A methionine in a loop of the target, the bacterial protein ApaG, offers a flexible, greasy side chain beside a stretch of strands. A 63-residue helical minibinder is modelled against this surface.

Target sequence: MDSADKVFVHVMPHYMAEESNADKNRYVFSYTVSITNETEQPVQLMSRHWIITNGETLATQEVRGDGVVGQQPIIQPGDSYTYTSGTVMEAPVGTMHGRYTMLDQDGEFFDVSIPVFTLAVTNSVH

Starting binder: MIIFKNPEEQLKAFRLFIRLLKENEELMEYFDKNQGLSFTAVLLKMIEKFDWVYDYIEKELKQ

Backbone model:
Amino acid sequence: MDSADKVFVHVMPHYMAEESNADKNRYVFSYTVSITNETEQPVQLMSRHWIITNGETLATQEVRGDGVVGQQPIIQPGDSYTYTSGTVMEAPVGTMHGRYTMLDQDGEFFDVSIPVFTLAVTNSVH
Amino acid sequence: MIIFKNPEEQLKAFRLFIRLLKENEELMEYFDKNQGLSFTAVLLKMIEKFDWVYDYIEKELKQ
């Protein structure tokens, strides 16, 4: 079982109604990510790659970059790292998924999948 | 670089970022041209390009 199978990603999205404006097709979401390291080594989050899908047009957009929220955290064995970020969509529904690139103590990079989740305004279908 | 250490501060920074975009057409246009970057990466570029943005962010985060 490689290291990727013991690093777990959970995402909780939240619609930010006050920051949104439906008349201008602006739908603002935050998302809180928890990354849990159940390997026996420290792992460092080096970069992320997000794929964001507009649920109305099916157009995709990608976001890439080093770290998250200005950090490349080192997550100790048994610990979790939690952060909050956000995105602006042009539709009231869509999805996000992606991956993190991690660095282990041996200097080896490995990817951890971010499972797909729905961004949706209010009680509409997920 | 502005470092936000916990999720509550990170959410506040994101909310402030959205306010900047809503209130400033120049910043909104800049954001649109930099699609594919995270909000923190775009914010850092805004601070570099628009001298006043840093002072604004710093003042608002202290409130």
């Amino acid at each position: 079982m490689d290291s990727a199978d013991k690093v777990f990603v959970h995402v909780m999205p939240h619609y930010m109604a006050e920051e949104s404006n439906a008349d201008k097709n602006r739908y603002v979401f935050s998302y809180t990510v928890s990354i849990t390291n159940e390997t026996e080594q420290p792992v460092q989050l080096m970069s992320r790659h997000w794929i964001i899908t507009n649920g109305e047009t099916l157009a995709t957009q990608e976001v890439r970059g080093d770290g998250v929220v200005g950090q490349q955290p080192i997550i100790q064995p048994g610990d979790s790292y939690t952060y909050t970020s956000g995105t602006v969509m042009e539709a009231p529904v869509g999805t996000m998924h992606g991956r993190y690139t991690m660095l282990d103590q041996d200097g080896e990079f490995f990817d951890v999948s971010i499972p797909v989740f729905t961004l949706a305004v209010t009680n509409s279908v997920h | 670089m502005i470092i936000f250490k916990n999720p509550e501060e990170q959410l506040k920074a994101f909310r402030l970022f959205i306010r900047l975009l809503k209130e400033n057409e120049e910043l909104m246009e800049y954001f649109d041209k930099n699609q594919g970057l995270s909000f923190t990466a775009v914010l850092l570029k805004m601070i570099e390009k628009f001298d006043w943005v840093y002072d604004y962010i710093e003042k608002e985060l202290k409130q």

Every structure and outcome here is a model's prediction, not a laboratory measurement.

In the starting complex, the binder's first helix lies across the target from Thr82 to Met16 and Glu19, while a loop and the third helix approach the target's Arg48, Val69 and Ser85. Each round changes the binder and compares it with the parent sequence, the best design so far. Only improvements are carried forward.

## Round 1: position 10

Problem: Does changing glutamine 10 to asparagine reduce predicted affinity?

Solution: Yes, the model expects a reduction. From the first helix, Gln10 lies against the target's Val69, Tyr83 and Thr84 and hydrogen-bonds to the Thr84 backbone. The variant cannot be placed reliably. Asparagine keeps the amide but is a carbon shorter, so it probably lacks the reach.

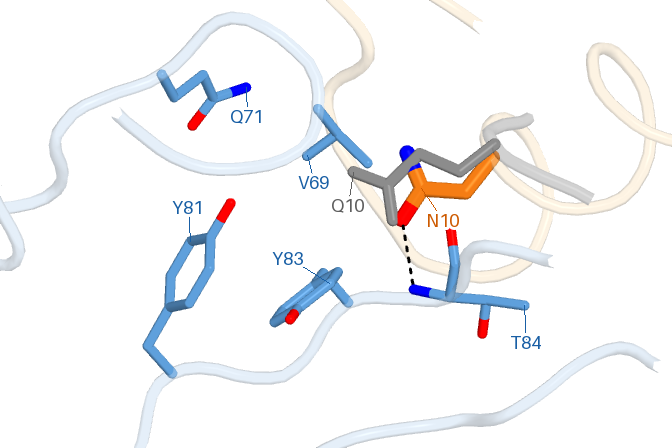
Glutamine 10 to asparagine near Val69, Tyr83 and Thr84, with the old side chain gray, the new one orange and target residues blue. In every panel, a dashed line is a polar contact in that particular model; a bond that most other predictions lack is treated as absent in the text.

## Round 2: position 10

Problem: Is changing glutamine 10 to threonine worthwhile?

Solution: Probably not; binding is predicted to fall sharply. Again the model settles on no dependable complex. Threonine is short and branches near the backbone, making it an unlikely substitute for a side chain that extends to the target's Thr84.

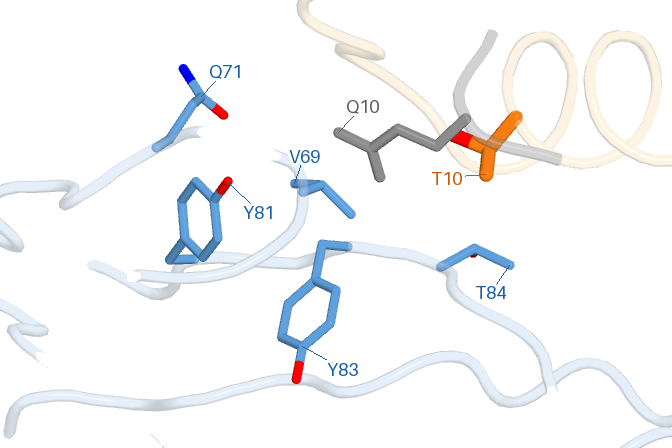
Glutamine 10 to threonine, with the target's Val69, Tyr83 and Thr84.

## Round 3: position 38

Problem: In the model, does changing serine 38 to lysine tighten or loosen the complex?

Solution: It loosens the modelled complex greatly. Ser38, in the loop before the third helix, hydrogen-bonds to the target's Arg48. With lysine the binder's placement is uncertain, plausibly because a long, positive side chain crowds and repels that arginine.

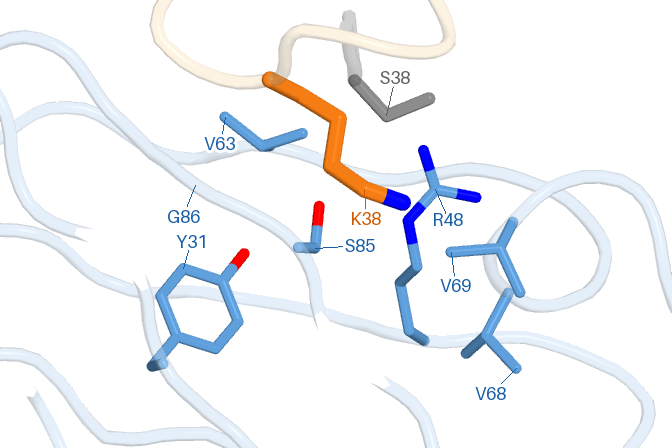
Serine 38 to lysine, with the target's Arg48, Val63 and Ser85.

## Round 4: position 35

Problem: With glutamine 35 changed to arginine, is binding tightened or loosened?

Solution: Much tightened, by the look of the prediction. In the same loop, Gln35 only grazes the target's Gln61. Arg35 rests against Gln61 and hydrogen-bonds to it through its own backbone, while also bonding to the target's Val88 backbone and forming a salt bridge with Glu90. Its length and charged, hydrogen-donating tip seem to link these partners. This becomes the parent sequence.

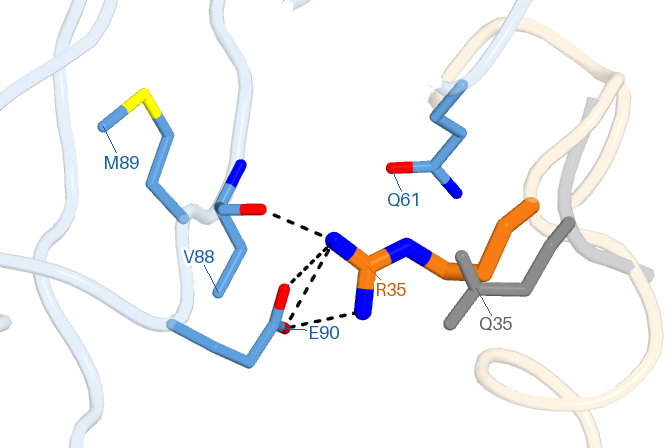
Glutamine 35 to arginine, with the target's Gln61, Val88 and Glu90.

## Round 5: position 36

Problem: Is a change of glycine 36 to isoleucine likely to gain or lose affinity?

Solution: It is predicted to lose a great deal. The backbone of Gly36 hydrogen-bonds to that of the target's Arg64, whereas Ile36 merely brushes Gln61 and Val63. Other pairings go too: the binder's Arg35 loses its bond to Gln61, Phe14 leaves Thr87, and Lys22 leaves Arg26. A branched residue may distort a loop that relies on glycine's flexibility, shifting the whole binder.

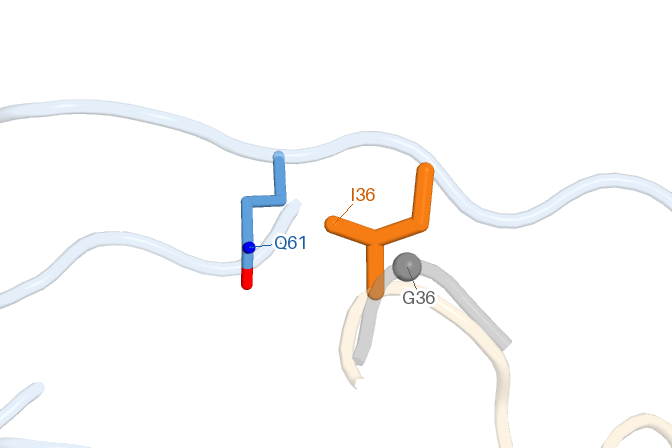
Glycine 36 to isoleucine beside the target's Gln61, with the old binder laid onto the new pose.

## Round 6: position 7

Problem: Does changing proline 7 to isoleucine give tighter predicted binding than the parent sequence?

Solution: No; predicted binding is weaker. Pro7, early in the first helix, sits against the target's Thr82. Ile7 touches Tyr83 as well, but the binder's Leu11 loses contact with Thr84. Proline's compact, rigid ring may seat the helix better.

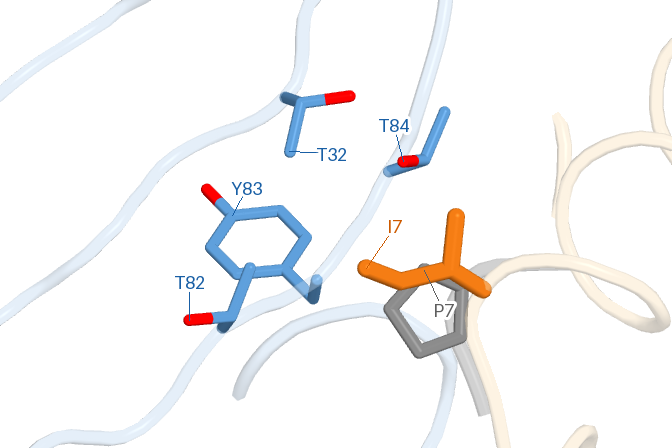
Proline 7 to isoleucine, with the target's Thr82, Tyr83 and Thr84.

## Round 7: position 35

Problem: Does changing arginine 35 to lysine reduce predicted affinity?

Solution: Yes, the predicted drop is large. Lysine keeps the backbone bond to the target's Gln61 and the Glu90 salt bridge, but neither nestles against Gln61 nor bonds to Val88. The binder's Gly36 also loses its bond to Arg64. In this parent sequence, positive charge alone appears insufficient.

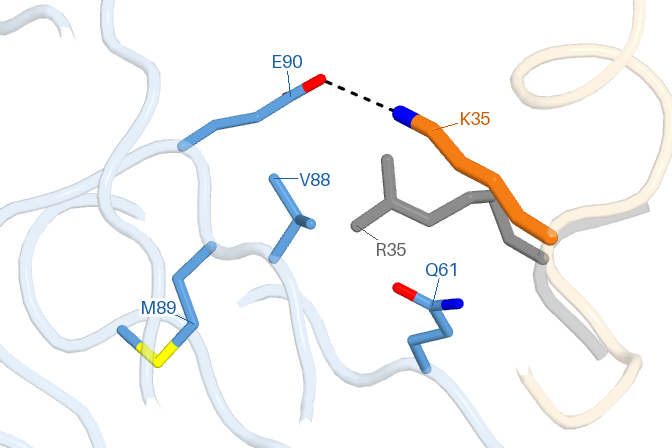
Arginine 35 to lysine, with the target's Gln61, Val88 and Glu90.

## Round 8: position 28

Problem: Is changing methionine 28 to tryptophan worthwhile?

Solution: Probably, yes; a gain in binding is predicted. Met28, in the second helix, scarcely reaches the target's Arg26, while Trp28 lies against it. An aromatic face suits arginine, and the binder's Lys22 also moves away from that like charge. These effects may outweigh the loss of Arg35's salt bridge to the target's Glu90. The change is carried forward.

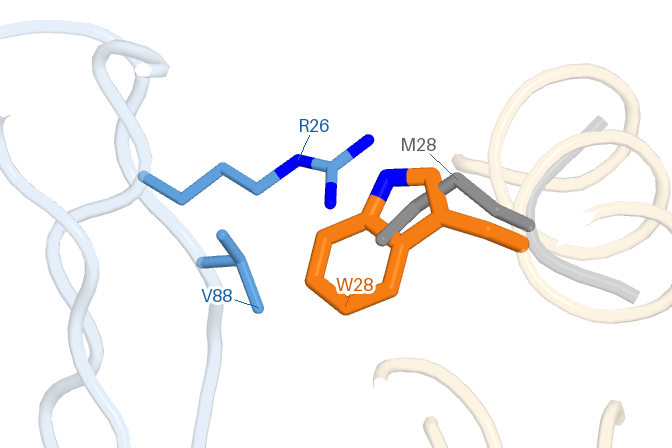
Methionine 28 to tryptophan, with the target's Arg26 and Val88.

## Round 9: positions 5 and 14

Problem: In the model, does changing lysine 5 to arginine and phenylalanine 14 to glutamate tighten or loosen the complex?

Solution: The pair loosens the modelled complex greatly, leaving no trustworthy arrangement. Lys5, in the opening loop, only skims the target's Gln71, whereas Phe14, in the first helix, presses into Met16, Val28, Gly86 and Thr87. Putting a charge in that largely nonpolar patch is the likelier cause, though this round cannot separate the changes.

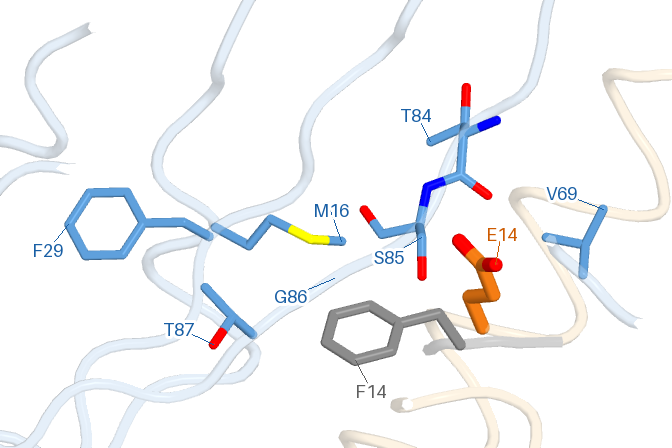
Phenylalanine 14 to glutamate, with the target's Met16, Gly86 and Thr87.

## Round 10: positions 39 and 60

Problem: With phenylalanine 39 changed to tryptophan and glutamate 60 to glycine, is binding tightened or loosened?

Solution: Tightened, according to the model. Phe39, in the third helix, leans on the target's Ser85; Trp39 hydrogen-bonds to it, as its ring nitrogen allows. Position 60, in the last helix, has no lasting target contact either way. The new bond is a plausible contributor, but neither change is tested alone. The binder's Gly36 loses its bond to Arg64, so that bond cannot by itself explain round 5. Both changes join the parent sequence.

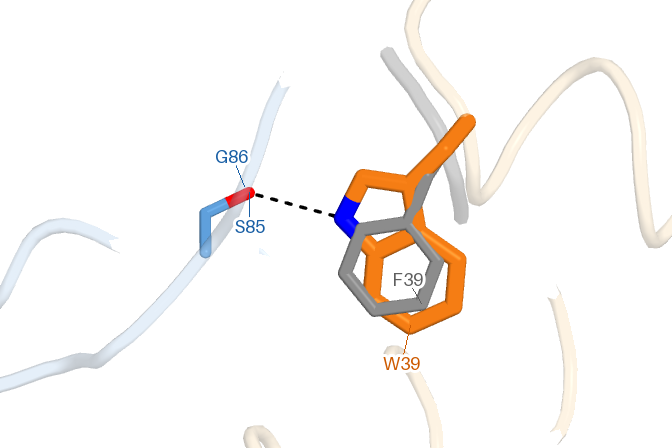
Phenylalanine 39 to tryptophan, with the target's Ser85 and Gly86.

## Round 11: position 14

Problem: Is a change of phenylalanine 14 to lysine likely to gain or lose affinity?

Solution: A heavy loss is predicted. The ring that covers the target's Met16, Val28, Gly86 and Thr87 is gone, and the model finds no convincing fit. This time the change stands alone, suggesting that the patch wants a hydrophobic group rather than a charge.

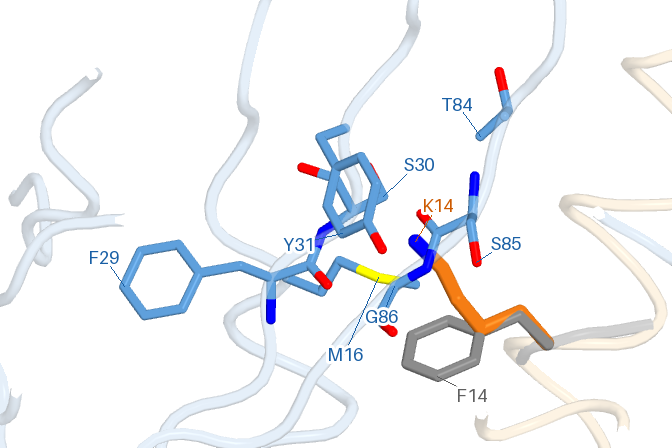
Phenylalanine 14 to lysine near the target's Met16, Ser85 and Gly86, with the variant laid onto the earlier design's pose.

## Round 12: position 25

Problem: Does changing glutamate 25 to aspartate give tighter predicted binding than the parent sequence?

Solution: No, predicted binding is essentially unchanged. Glu25, in the second helix, forms salt bridges with the target's Lys24 and Arg26; the shorter Asp25 holds no persistent contact. Such bridges may add little when water competes for the charges. Glu25 stays.

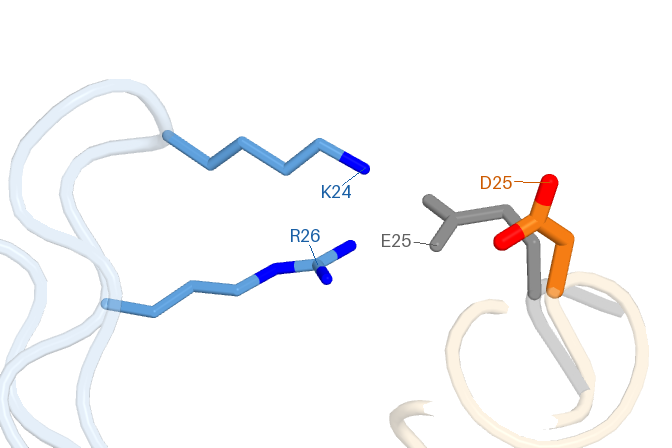
Glutamate 25 to aspartate, with the target's Lys24 and Arg26.

## Round 13: position 37

Problem: Does changing leucine 37 to valine reduce predicted affinity?

Solution: No, the model leaves it about where it is. Leu37, in the loop, grazes the target's Val63, and Val37 grazes both Val63 and Arg64. The binder's Gly36 regains its bond to Arg64 without evident benefit. Position 37 seems peripheral, and leucine stays.

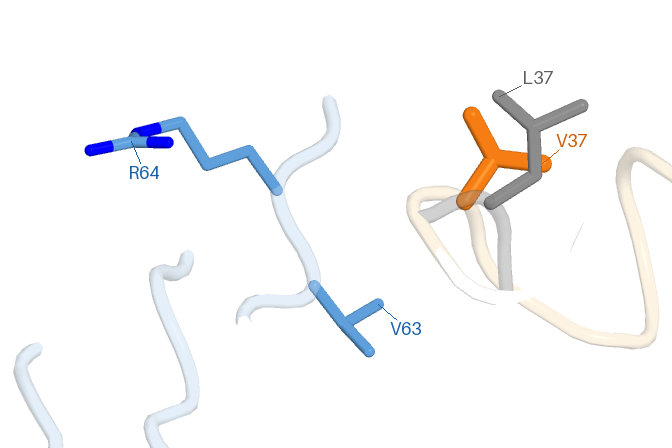
Leucine 37 to valine, with the target's Val63 and Arg64.

## Round 14: position 40

Problem: Is changing threonine 40 to tyrosine worthwhile?

Solution: Probably, yes; stronger binding is expected. In this parent sequence, Thr40 of the third helix makes only glancing contact with the target's Val69. Tyr40 covers Val69 and Gly70, and the binder's Trp39 now settles against Gly86. Glycine leaves its backbone exposed, which likely suits a flat ring. The change is carried forward.

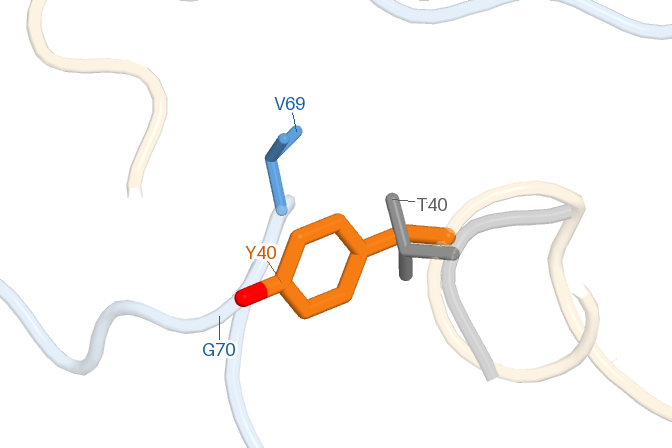
Threonine 40 to tyrosine, with the target's Val69 and Gly70.

## Round 15: position 15

Problem: In the model, does changing arginine 15 to lysine tighten or loosen the complex?

Solution: Neither; modelled binding is about the same. Arg15, in the first helix, contacts the target's Met16 and Glu19, forming a salt bridge with the latter. Lys15 keeps only Met16, and the binder's Lys22 also slips off Glu19. These contacts with Glu19 appear dispensable, though Arg15 stays.

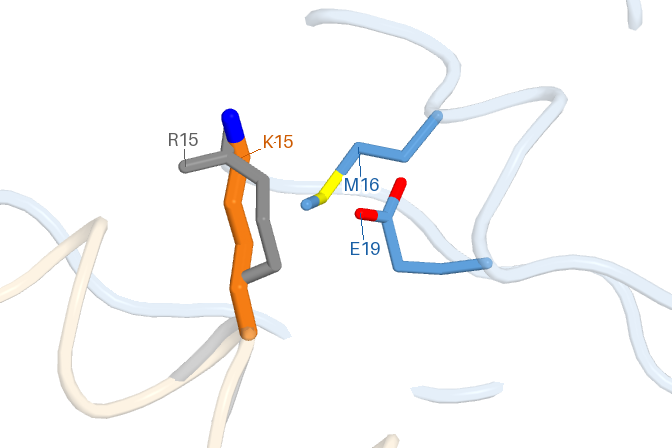
Arginine 15 to lysine, with the target's Met16 and Glu19.

## Round 16: position 35

Problem: With arginine 35 changed to lysine in the current parent sequence, is binding tightened or loosened?

Solution: Seemingly neither, in the model. Lysine gives up the bond to the target's Val88 but gains a Glu90 salt bridge, which arginine now lacks. Unlike in round 7, it keeps both the backbone bond and the snug contact with Gln61. That may explain why the same change now costs so little, as may the support added elsewhere. Arg35 stays.

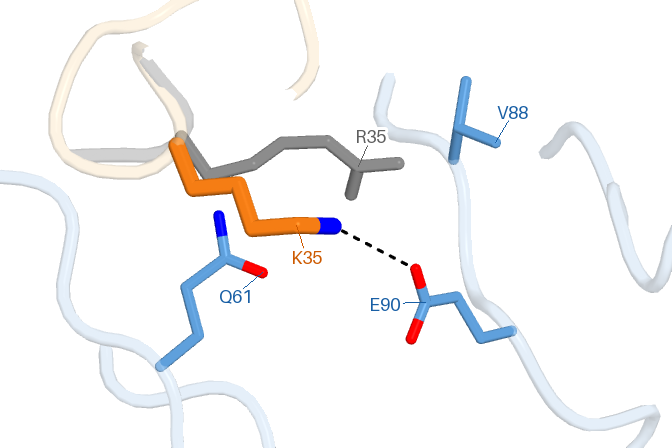
Arginine 35 to lysine, with the target's Gln61, Val88 and Glu90.

## Round 17: positions 10 and 14

Problem: Is changing glutamine 10 to glutamate and phenylalanine 14 to isoleucine likely to gain or lose affinity?

Solution: The pair is predicted to lose much affinity. Glu10, as long as glutamine, preserves its contacts. Ile14 keeps the target's Met16 but trades Val28, Gly86 and Thr87 for Thr84 and Ser85, while the binder's Phe4 picks up Val69. Losing the ring's coverage may be responsible, but so may the new charge at position 10.

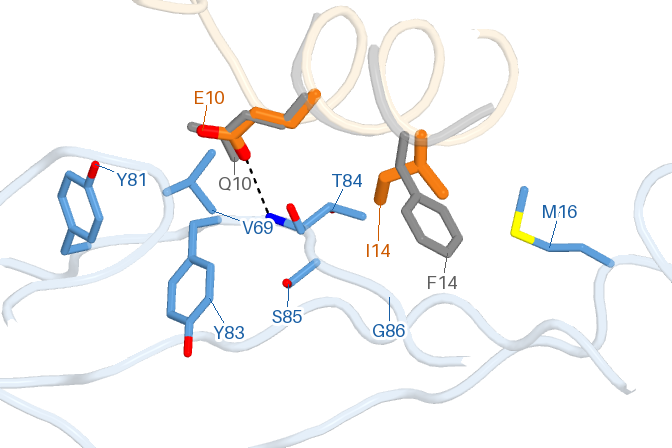
Glutamine 10 to glutamate and phenylalanine 14 to isoleucine, with the target's Met16, Val69, Tyr83 and Thr84.

## Round 18: position 37

Problem: Does changing leucine 37 to alanine give tighter predicted binding than the parent sequence?

Solution: No, the prediction hardly moves. Ala37, like leucine, only skims the target's Val63. Together with round 13, this suggests that side-chain bulk here contributes little. Leucine stays.

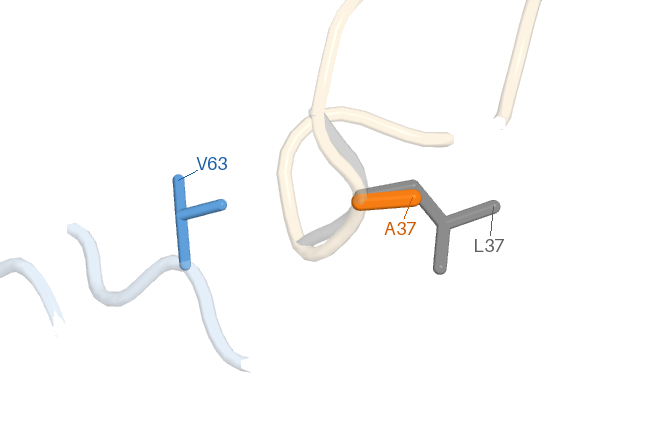
Leucine 37 to alanine, with the target's Val63.

## What the target wants

The best design comes from round 14 and carries Trp28, Arg35, Trp39, Tyr40 and Gly60. It is predicted to bind far better than the start, with a confidently modelled interface.

Final binder: MIIFKNPEEQLKAFRLFIRLLKENEELWEYFDKNRGLSWYAVLLKMIEKFDWVYDYIEKGLKQ

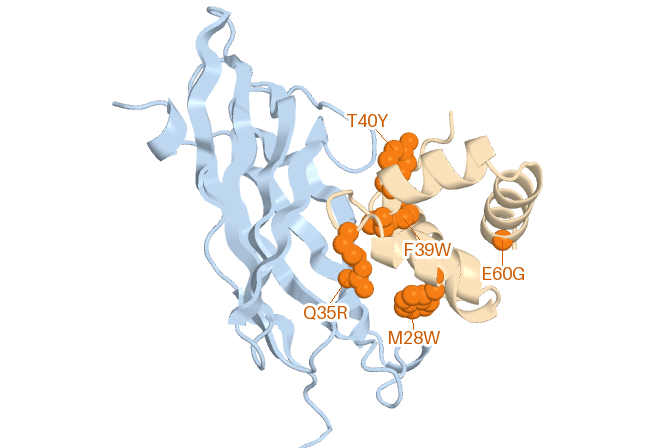
The whole final complex, with the target pale blue, the binder pale orange and side chains that differ from the start as orange spheres.

On the binder's first helix, the predictions favor proline at 7, glutamine at 10 to reach the target's Thr84 backbone, and phenylalanine at 14 over Met16 and Val28. In the loop, they favor arginine at 35 against the target's Gln61, although lysine does about as well in the final design. They also favor glycine at 36, and serine at 38 facing the target's Arg48.

Large aromatic side chains fare well around this core: tryptophan at 28 against the target's Arg26, tyrosine at 40 over Val69 and Gly70, and tryptophan at 39 beside Ser85, the last tested only alongside Gly60. Binder positions 15, 25 and 37 tolerate the replacements tried.

The predictions argue against shortening the side chain at 10, putting a charge at 14, adding isoleucine at 7 or 36, and setting a long, positive side chain at 38 against the target's Arg48.